# Designing a minibinder against a DUF86 domain-containing protein

The target is a DUF86 domain-containing protein.

Target sequence: MQRDRAYMLDIIEAAKLAVSYIENKRKEDFLNDIQCQDAVIRRLEIIGEAARRITDETMTAFPSLPWREMIGIRNIMIHEYNDVDLDIVFKTVQKDLPSLIKSLEEILK

Starting binder: QIDKEKALKFLKELEKEIDGFAAKLLSGALKKAIERGSPRAKKLVERLFDLKGDTFSESALYKLYRIAKAVKDDESAKKIAEEIEKKKQ

Structure prediction before any mutation:
Amino acid sequence: MQRDRAYMLDIIEAAKLAVSYIENKRKEDFLNDIQCQDAVIRRLEIIGEAARRITDETMTAFPSLPWREMIGIRNIMIHEYNDVDLDIVFKTVQKDLPSLIKSLEEILK
Amino acid sequence: QIDKEKALKFLKELEKEIDGFAAKLLSGALKKAIERGSPRAKKLVERLFDLKGDTFSESALYKLYRIAKAVKDDESAKKIAEEIEKKKQ
Repeated sequence: MQRDRAYMLDIIEAAKLAVSYIENKRKEDFLNDIQCQDAVIRRLEIIGEAARRITDETMTAFPSLPWREMIGIRNIMIHEYNDVDLDIVFKTVQKDLPSLIKSLEEILK
Repeated sequence: QIDKEKALKFLKELEKEIDGFAAKLLSGALKKAIERGSPRAKKLVERLFDLKGDTFSESALYKLYRIAKAVKDDESAKKIAEEIEKKKQ
């Protein structure tokens, strides 16, 4: 549980950074900014790496969190980067990560 | 070699039943791989089944099965068909 809390904090930090990288950008700006794209993708990989290390006990205790989705995203970013839909990446960061951050922060309080 | 039109048709319908951001990213990557005729389409079918196969409805599994057949991924098609049979029980 204590190591899992550290991994959850890593997820929160990476998610907050990804959100911050795009929070003042339109989708079109993101699609034309390779440096921002690379930075966001790296944060998503870190989210998946941290999630993969969390124990089954913790995942079972908080089943409403999207553990499989977090774990799966690293594999997609590393192996499918040529086929990654950057529109969906932008929407994921904009729409899904804030909710994930909120849920994790509530667990850790 | 793959049946792009059929694969994309079923993928469009399957996308209506997909939730979760990683599953949506896999669906998008699969669409692009199918459009390009890439052999990676088979791996992406496998990954989508691994991620969502036990939570997909029978209807969603049938669509994924048809995609697997259209991209010539008989191994995934077999696994998906087995999951469909489990849900009928």

Every structure and every effect on binding described here was predicted by computer, not measured.

## Variant 1: Arg40Lys

Arg40, in the binder's helix 3, formed a salt bridge with target Glu80 and a hydrogen bond to the backbone of target His79. The binder with Arg40Lys was a comparable predicted hit to the starting design, which remained the incumbent. The shorter lysine only grazed the target, suggesting that those bonds were dispensable.

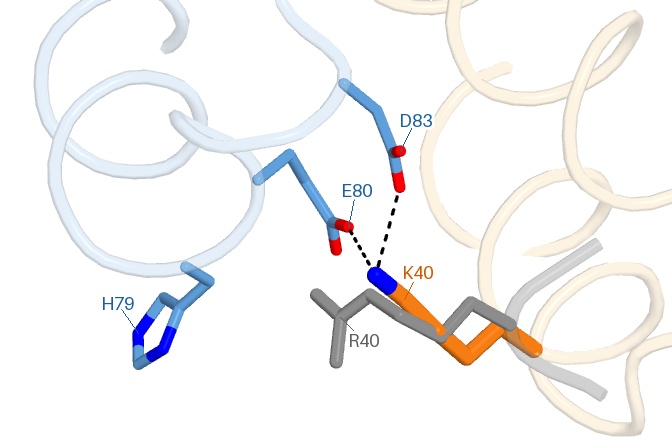
Arg40Lys near target His79, Glu80 and Asp83, with the old side chain gray, the new one orange and target residues blue. These views use one predicted model apiece and draw its polar contacts as dashes; the text counts only contacts that most of the models share.

## Variant 2: Phe21Val, Ala29Ile, Leu44Pro

In helix 2, binder Phe21 lay against target Pro66, Glu69, Met70, Ile73, Thr92 and Asp96, and Ala29 against target Asp83. Leu44, in helix 3, touched target Glu80. These mutations disfavored predicted binding and were dropped. Val21 no longer reached target Pro66 or Met70, Ile29 added target Glu80, and Pro44 lost steady contact. Either the smaller hydrophobic group or the helix-straining proline could be responsible.

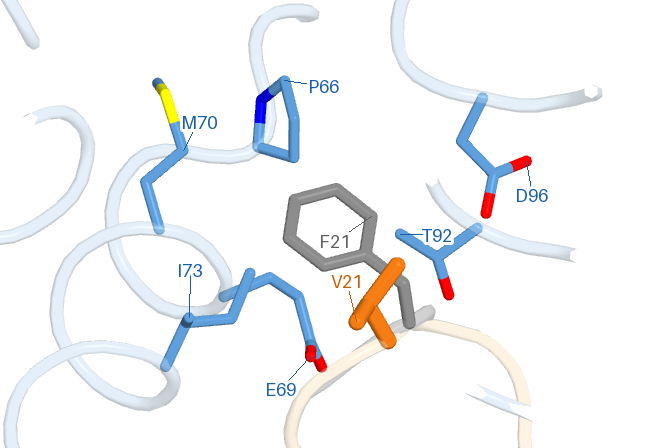
Phe21Val among target Pro66, Glu69, Met70, Ile73, Thr92 and Asp96.

## Variant 3: Phe21Asn, Gly28Trp, Lys32His

Besides Phe21, this variant altered two helix 2 residues: Gly28, which skimmed target Asp83 and Ile88, and Lys32, which touched target Asp83 and hydrogen-bonded to the target's Val84 backbone. Incorporating the mutations was predicted to reduce affinity, so the incumbent stayed. Asn21 hydrogen-bonded to target Thr92 and Asp96, Trp28 covered target residues 83–85, and His32 lost the backbone bond. The new contacts probably could not replace a buried aromatic ring.

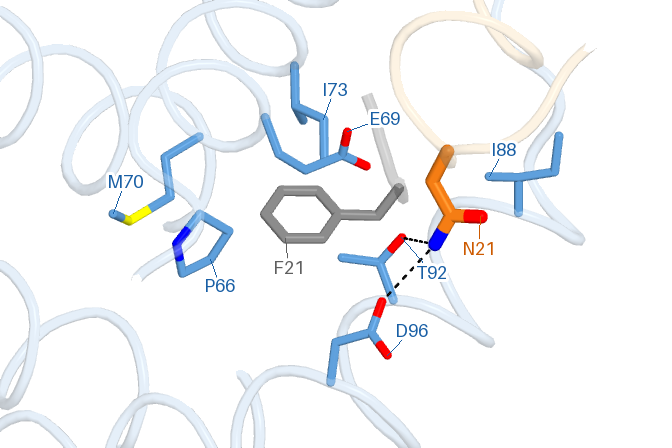
Phe21Asn with target Met70, Ile73, Ile88, Thr92 and Asp96.

## Variant 4: Asp19Ser

Binder Asp19, in the loop before helix 2, only brushed target Glu69. The binder with Asp19Ser was a comparable predicted hit and did not replace the incumbent. Serine was equally peripheral, so the charge here seemed to matter little.

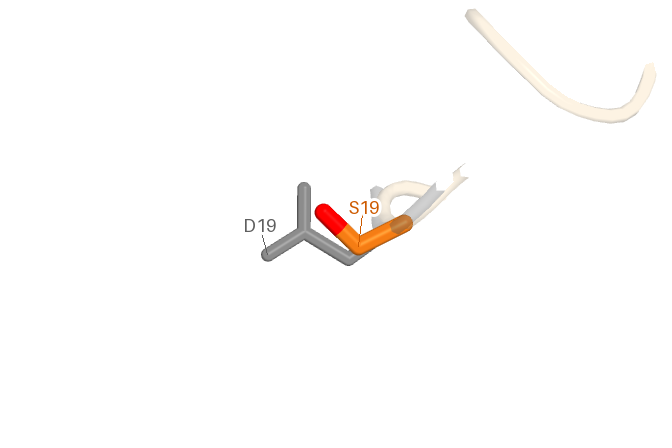
Asp19Ser, with no target residue close enough to draw.

## Variant 5: Gly20Ala, Phe21Ile, Leu25Asn

Binder Gly20 grazed target Glu69 from the loop beside the deeply engaged Phe21. Leu25, in helix 2, rested on target Ile73, Ile76, Ile88 and Val89. The mutations strongly disfavored predicted binding and were discarded. The binder could not be placed reliably. Removing the ring while putting a polar amide against a hydrophobic patch plausibly undermined the interface core.

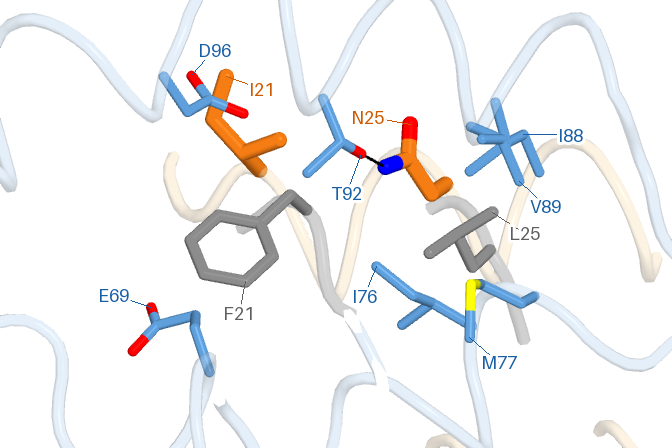
Leu25Asn and Phe21Ile with target Glu69, Ile76, Ile88, Val89 and Thr92.

## Variant 6: Leu25Ile, Glu58Ile, Tyr62Glu

Binder Leu25 sat on that hydrophobic patch, while Glu58 and Tyr62, in helix 4, had no lasting target contact. Incorporating these mutations was predicted to boost affinity, and the variant became the incumbent. Ile25 kept target Ile73 and Ile88 but exchanged Ile76 and Val89 for Met77 and Val84. Its branching may fit the patch better, although the helix 4 mutations, still away from the target, could have helped indirectly.

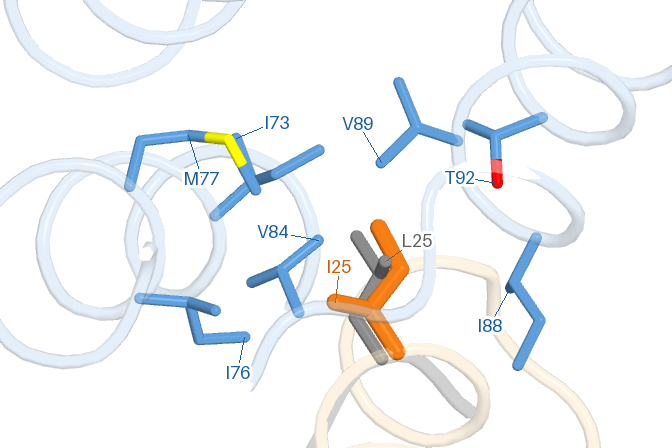
Leu25Ile among target Ile73, Ile76, Met77, Val84, Ile88 and Val89.

## Variant 7: Leu44Ile

Binder Leu44 leaned on target Glu80 from helix 3. The binder with Leu44Ile was a stronger predicted hit and became the incumbent. Ile44 touched the same glutamate. Elsewhere, binder Lys32 and Leu51 gained contact with target Asp83 and Glu69, respectively, while binder Arg40 lost a salt bridge to target Asp83. The helices may have settled differently, but the contacts offered no clear explanation.

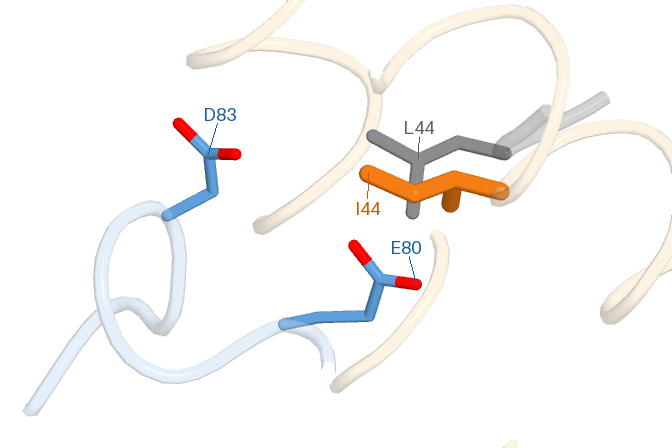
Leu44Ile beside target Glu80 and Asp83.

## Variant 8: Ala29Pro, Arg36Lys, Leu51Met

Binder Ala29 touched target Asp83. Arg36, late in helix 2, paired with that aspartate and bonded to the target's Asn82 backbone. Leu51, in helix 3, lay on target Arg68 and Glu69. The mutations strongly disfavored predicted binding and were rejected. Lys36 kept only the salt bridge, Met51 moved toward target Gly72 and Ile76, and Pro29 added target Glu80 and Val84. Binder Ile25 left target Ile73 and Ile88, perhaps because proline distorted helix 2.

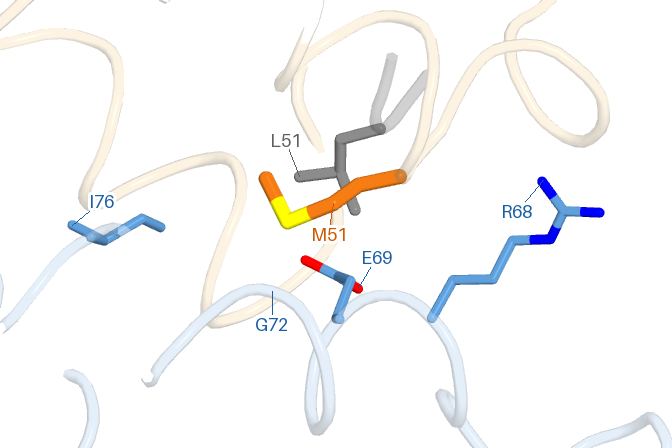
Leu51Met with target Arg68, Glu69, Gly72 and Ile76.

## Variant 9: Gly20His, Leu26Ile, Gly28Phe

Binder Gly20 and Gly28 hardly met the target, whereas Leu26, in helix 2, touched target Ile76. Incorporating the mutations was predicted to reduce affinity sharply, leaving the incumbent in place. His20 bonded to target Glu69, Ile26 kept its neighbor, and Phe28 covered target residues 83–85. However, binder Phe21 lost target Pro66, Met70 and its backbone bond to Glu69. Bulk replacing the glycines may have unseated it.

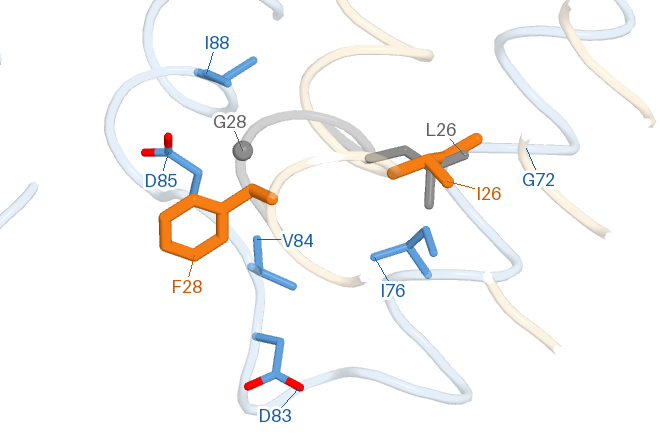
Gly28Phe and Leu26Ile near target Ile76, Asp83, Val84 and Asp85.

## Variant 10: Leu26Ile, Arg47Gly, Asp54Ile

Binder Leu26 touched target Ile76. In helix 3, Arg47 lay along target His79 and paired with target Glu80, while Asp54 paired with target Arg68. The binder with these mutations was a much weaker predicted hit and was dropped. Ile26 kept its contact, but Gly47 and Ile54 disengaged. The lost salt bridges and glycine's poor helix propensity were likely causes, though Ile26 could have contributed.

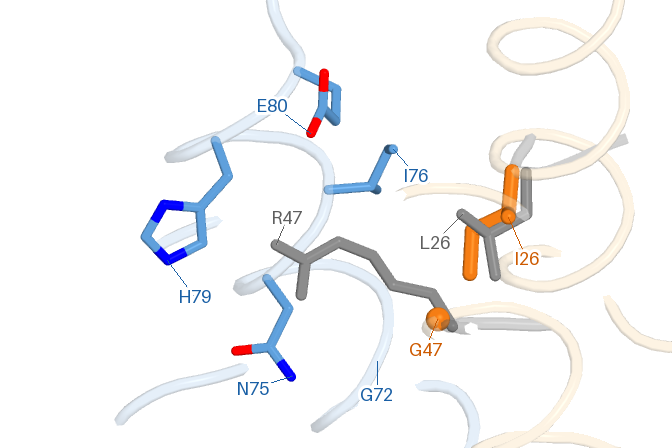
Arg47Gly and Leu26Ile with target Ile76, His79 and Glu80.

## Variant 11: Ala29Asp

The methyl group of binder Ala29 rested on target Asp83. Ala29Asp strongly disfavored predicted binding and was not kept. Asp29 touched target Val84 and bonded to the target's Asp85 backbone, while binder Ile25 lost target Met77, Val84 and Thr92. A larger, polar group probably fitted this close approach badly, and the neighboring aspartates may also have repelled its charge.

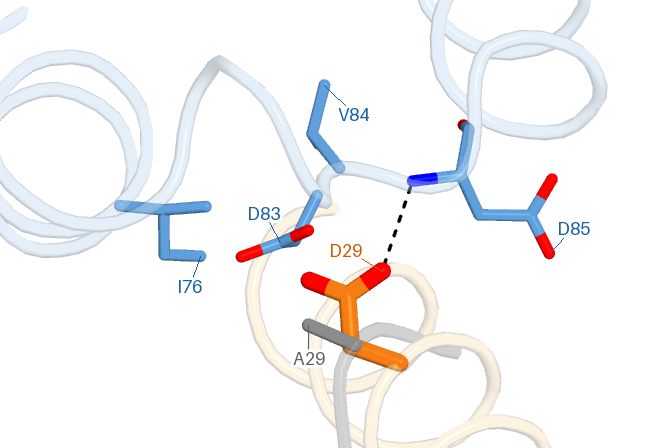
Ala29Asp beside target Asp83, Val84 and Asp85.

## Variant 12: Ala33Lys

Binder Ala33, one turn further along helix 2, scarcely reached target Asp83. Incorporating Ala33Lys was predicted to reduce affinity, so alanine stayed. Lys33 formed a salt bridge with target Asp83, but binder Ile25, Lys32 and Arg36 lost contacts with target Thr92, Asp85 and Asn82, respectively. The new charge may have crowded an aspartate that already had partners.

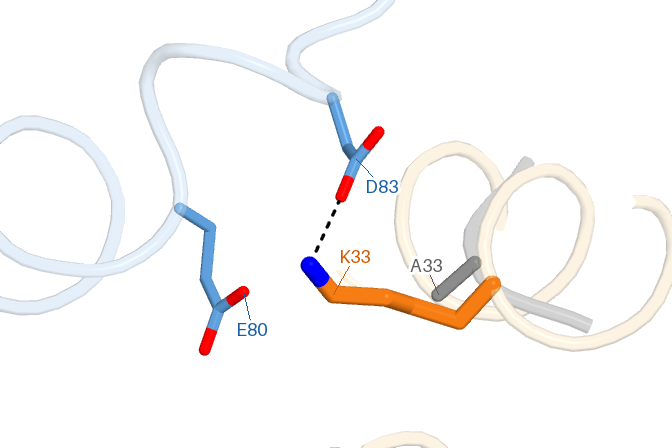
Ala33Lys near target Glu80 and Asp83.

## Variant 13: Lys24Arg, Leu26Ala, Pro39Glu

In helix 2, binder Lys24 grazed target Ile88 and Leu26 touched target Ile76. Pro39, early in helix 3, had no stable target contact. The binder with these mutations was a stronger predicted hit and became the incumbent. Arg24 formed a salt bridge with target Asp96, Ala26 still met target Ile76, and Glu39 stayed clear. The new ion pair was an attractive explanation, but no variant separated it from the other mutations.

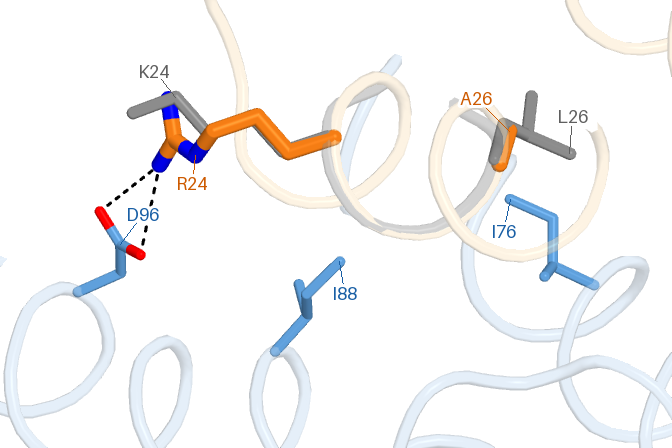
Leu26Ala and Lys24Arg with target Ile76, Ile88 and Asp96.

## Variant 14: Gly20Arg, Gly28Val, Lys32Asn

Binder Gly20 and Gly28 skirted the target, and Lys32 lay against target Asp83 and Asp85. The mutations strongly disfavored predicted binding and were discarded. The binder shifted, none of the new residues held a contact, and binder Phe21 and Arg24 both lost target Asp96. The original placement may have depended on small residues at 20 and 28, on the lysine, or on both.

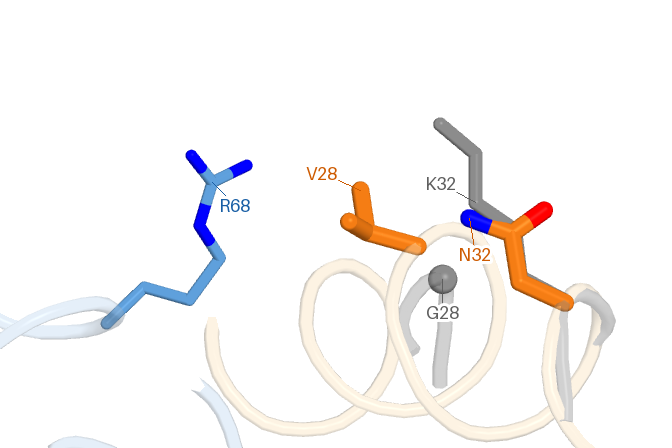
Lys32Asn and Gly28Val, with the old binder laid onto the new pose and target Arg68 drawn.

## Variant 15: Phe21Ile, Ala22Ser, Ala29Val

Binder Phe21 and Ala22 both touched target Ile73 and made backbone hydrogen bonds to target Glu69, while Ala29 met target Asp83. Incorporating the mutations was predicted to reduce affinity greatly, and the incumbent stood. No reliable binding arrangement emerged. As in variant 5, losing the ring was a suspect, though a polar residue at 22 or branching at 29 could also have interfered.

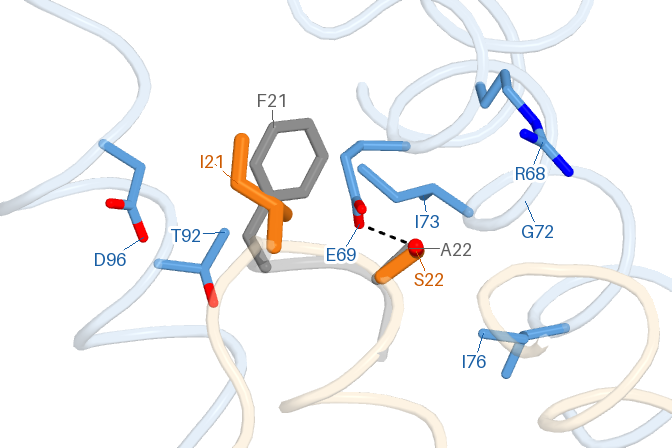
Phe21Ile and Ala22Ser with target Glu69, Ile73, Thr92 and Asp96.

## Variant 16: Arg36Gln, Arg40Ser, Arg47Ile

Binder Arg36 paired with target Asp83, and Arg40 and Arg47 with target Glu80. The binder with these mutations was a weaker predicted hit and was rejected. Gln36 barely reached target Asp83, Ser40 hydrogen-bonded to it, and Ile47 turned to target Ile76. Neutral side chains probably complemented this acidic stretch less well.

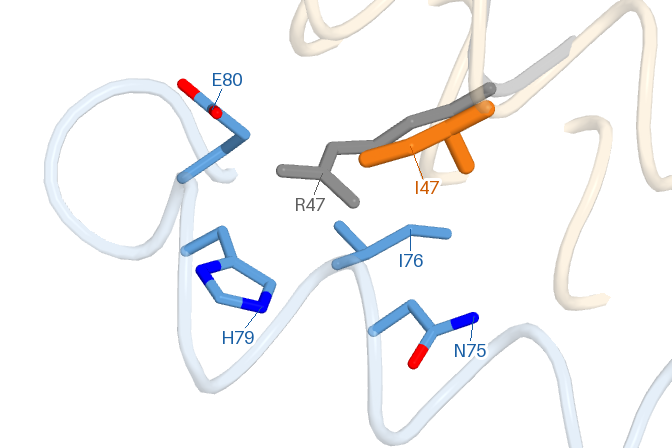
Arg47Ile near target Ile76, His79 and Glu80.

## Variant 17: Arg36Ile, Arg40Lys, Ile44Leu

Binder Arg36 paired with target Asp83, while Arg40 and Ile44 engaged target Glu80. The mutations disfavored predicted binding and were dropped. Ile36 lost contact, Lys40 paired with target Asp83 instead, and Leu44 stayed on target Glu80. Since Arg40Lys alone had been neutral, reversing variant 7 and removing the charge at 36 were the likelier causes.

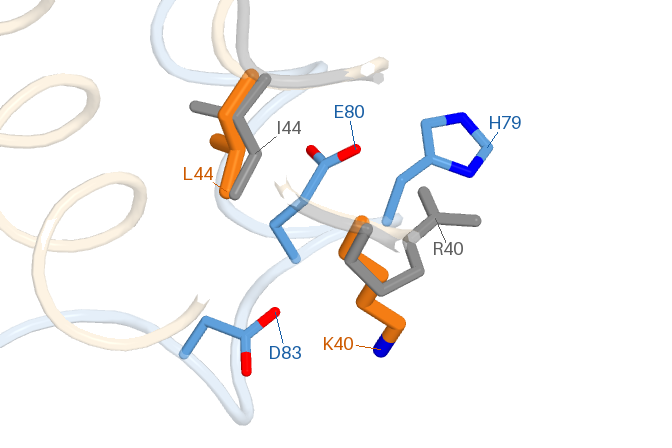
Arg40Lys and Ile44Leu with target His79, Glu80 and Asp83.

## Variant 18: Lys32Leu, Lys43Gln, Leu51Tyr

Binder Lys32 touched target Asp83 and Asp85. In helix 3, Lys43 brushed target Glu80, and Leu51 lay on target Arg68 and Glu69. Incorporating the mutations was predicted to reduce affinity steeply, so none was kept. Leu32 retained only target Asp85, Gln43 remained marginal, and Tyr51 hydrogen-bonded to target Glu69. Binder Ile25 lost target Val84 and Ile88. Reduced positive charge and looser core packing may both have counted.

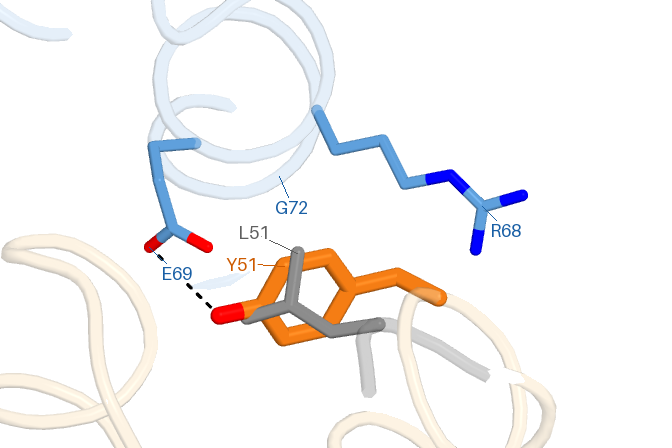
Leu51Tyr with target Arg68, Glu69 and Gly72.

## Variant 19: Ala29Asn

Binder Ala29 still sat against target Asp83. The binder with Ala29Asn was a much weaker predicted hit, and the incumbent was retained. Asn29 added target Val84 and a bond to the target's Asp85 backbone, but binder Ile25 lost target Ile73 and Val84. Because asparagine is uncharged, repulsion alone was unlikely to explain variant 11. Excess size fitted every substitution tried here, and low helix propensity may have contributed.

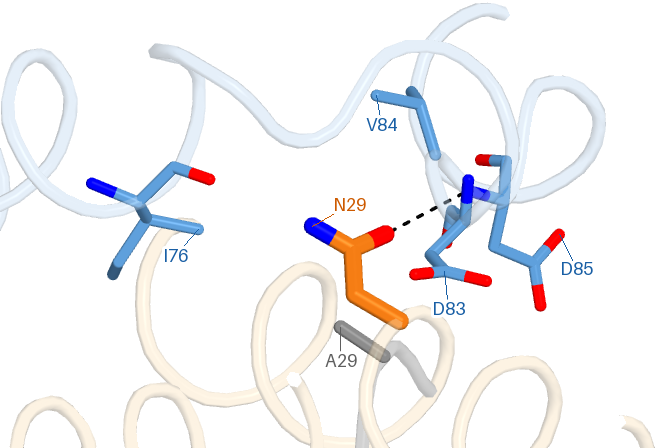
Ala29Asn beside target Asp83, Val84 and Asp85.

## What this target wants from a binder

Variant 13 was the best design overall, with a confidently modelled interface and far better predicted binding than the start. It carried Lys24Arg, Leu25Ile, Leu26Ala, Pro39Glu, Leu44Ile, Glu58Ile and Tyr62Glu.

Final binder: QIDKEKALKFLKELEKEIDGFAARIASGALKKAIERGSERAKKIVERLFDLKGDTFSISALEKLYRIAKAVKDDESAKKIAEEIEKKKQ

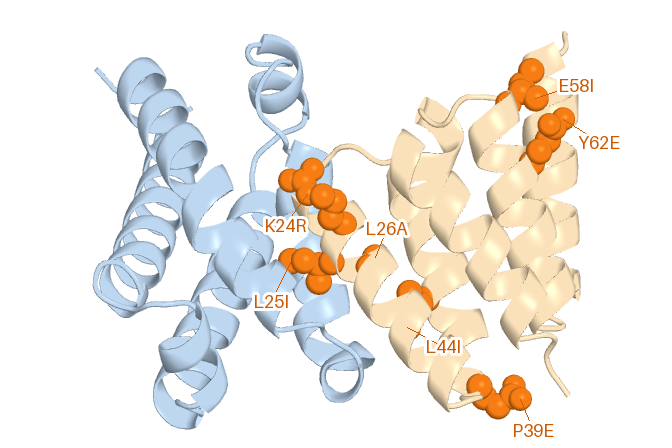
The final complex, with the target pale blue, the binder pale orange and side chains that differ from the start as orange spheres.

The predictions favored a hydrophobic core on binder helix 2: phenylalanine at 21, reaching target Pro66, Met70 and Ile73, and isoleucine at 25, against target Ile73, Met77, Val84 and Ile88. The backbone of binder residues 21–23 bonded to target Glu69. Alanine suited binder positions 29 and 33, where single mutations to larger residues lowered predicted affinity, and it sufficed at 26. On helix 3, isoleucine was preferred to leucine at 44.

Around that core, the predictions favored complementary charges: binder Arg24 for target Asp96, Lys32 and Arg36 for target Asp83, Arg47 for target Glu80, and Asp54 for target Arg68. Binder Lys52 paired with target Glu69 but was never varied, and position 40 tolerated lysine.

The predictions argued against replacing binder Phe21, enlarging Gly20 or Gly28, placing proline within the interface helices, or stripping positive charge from the side facing the target's acidic stretch, although this evidence came from combined mutations. A new hydrogen bond or salt bridge was no guarantee of better predicted binding, particularly when binder Phe21 or Ile25 lost contacts in the process.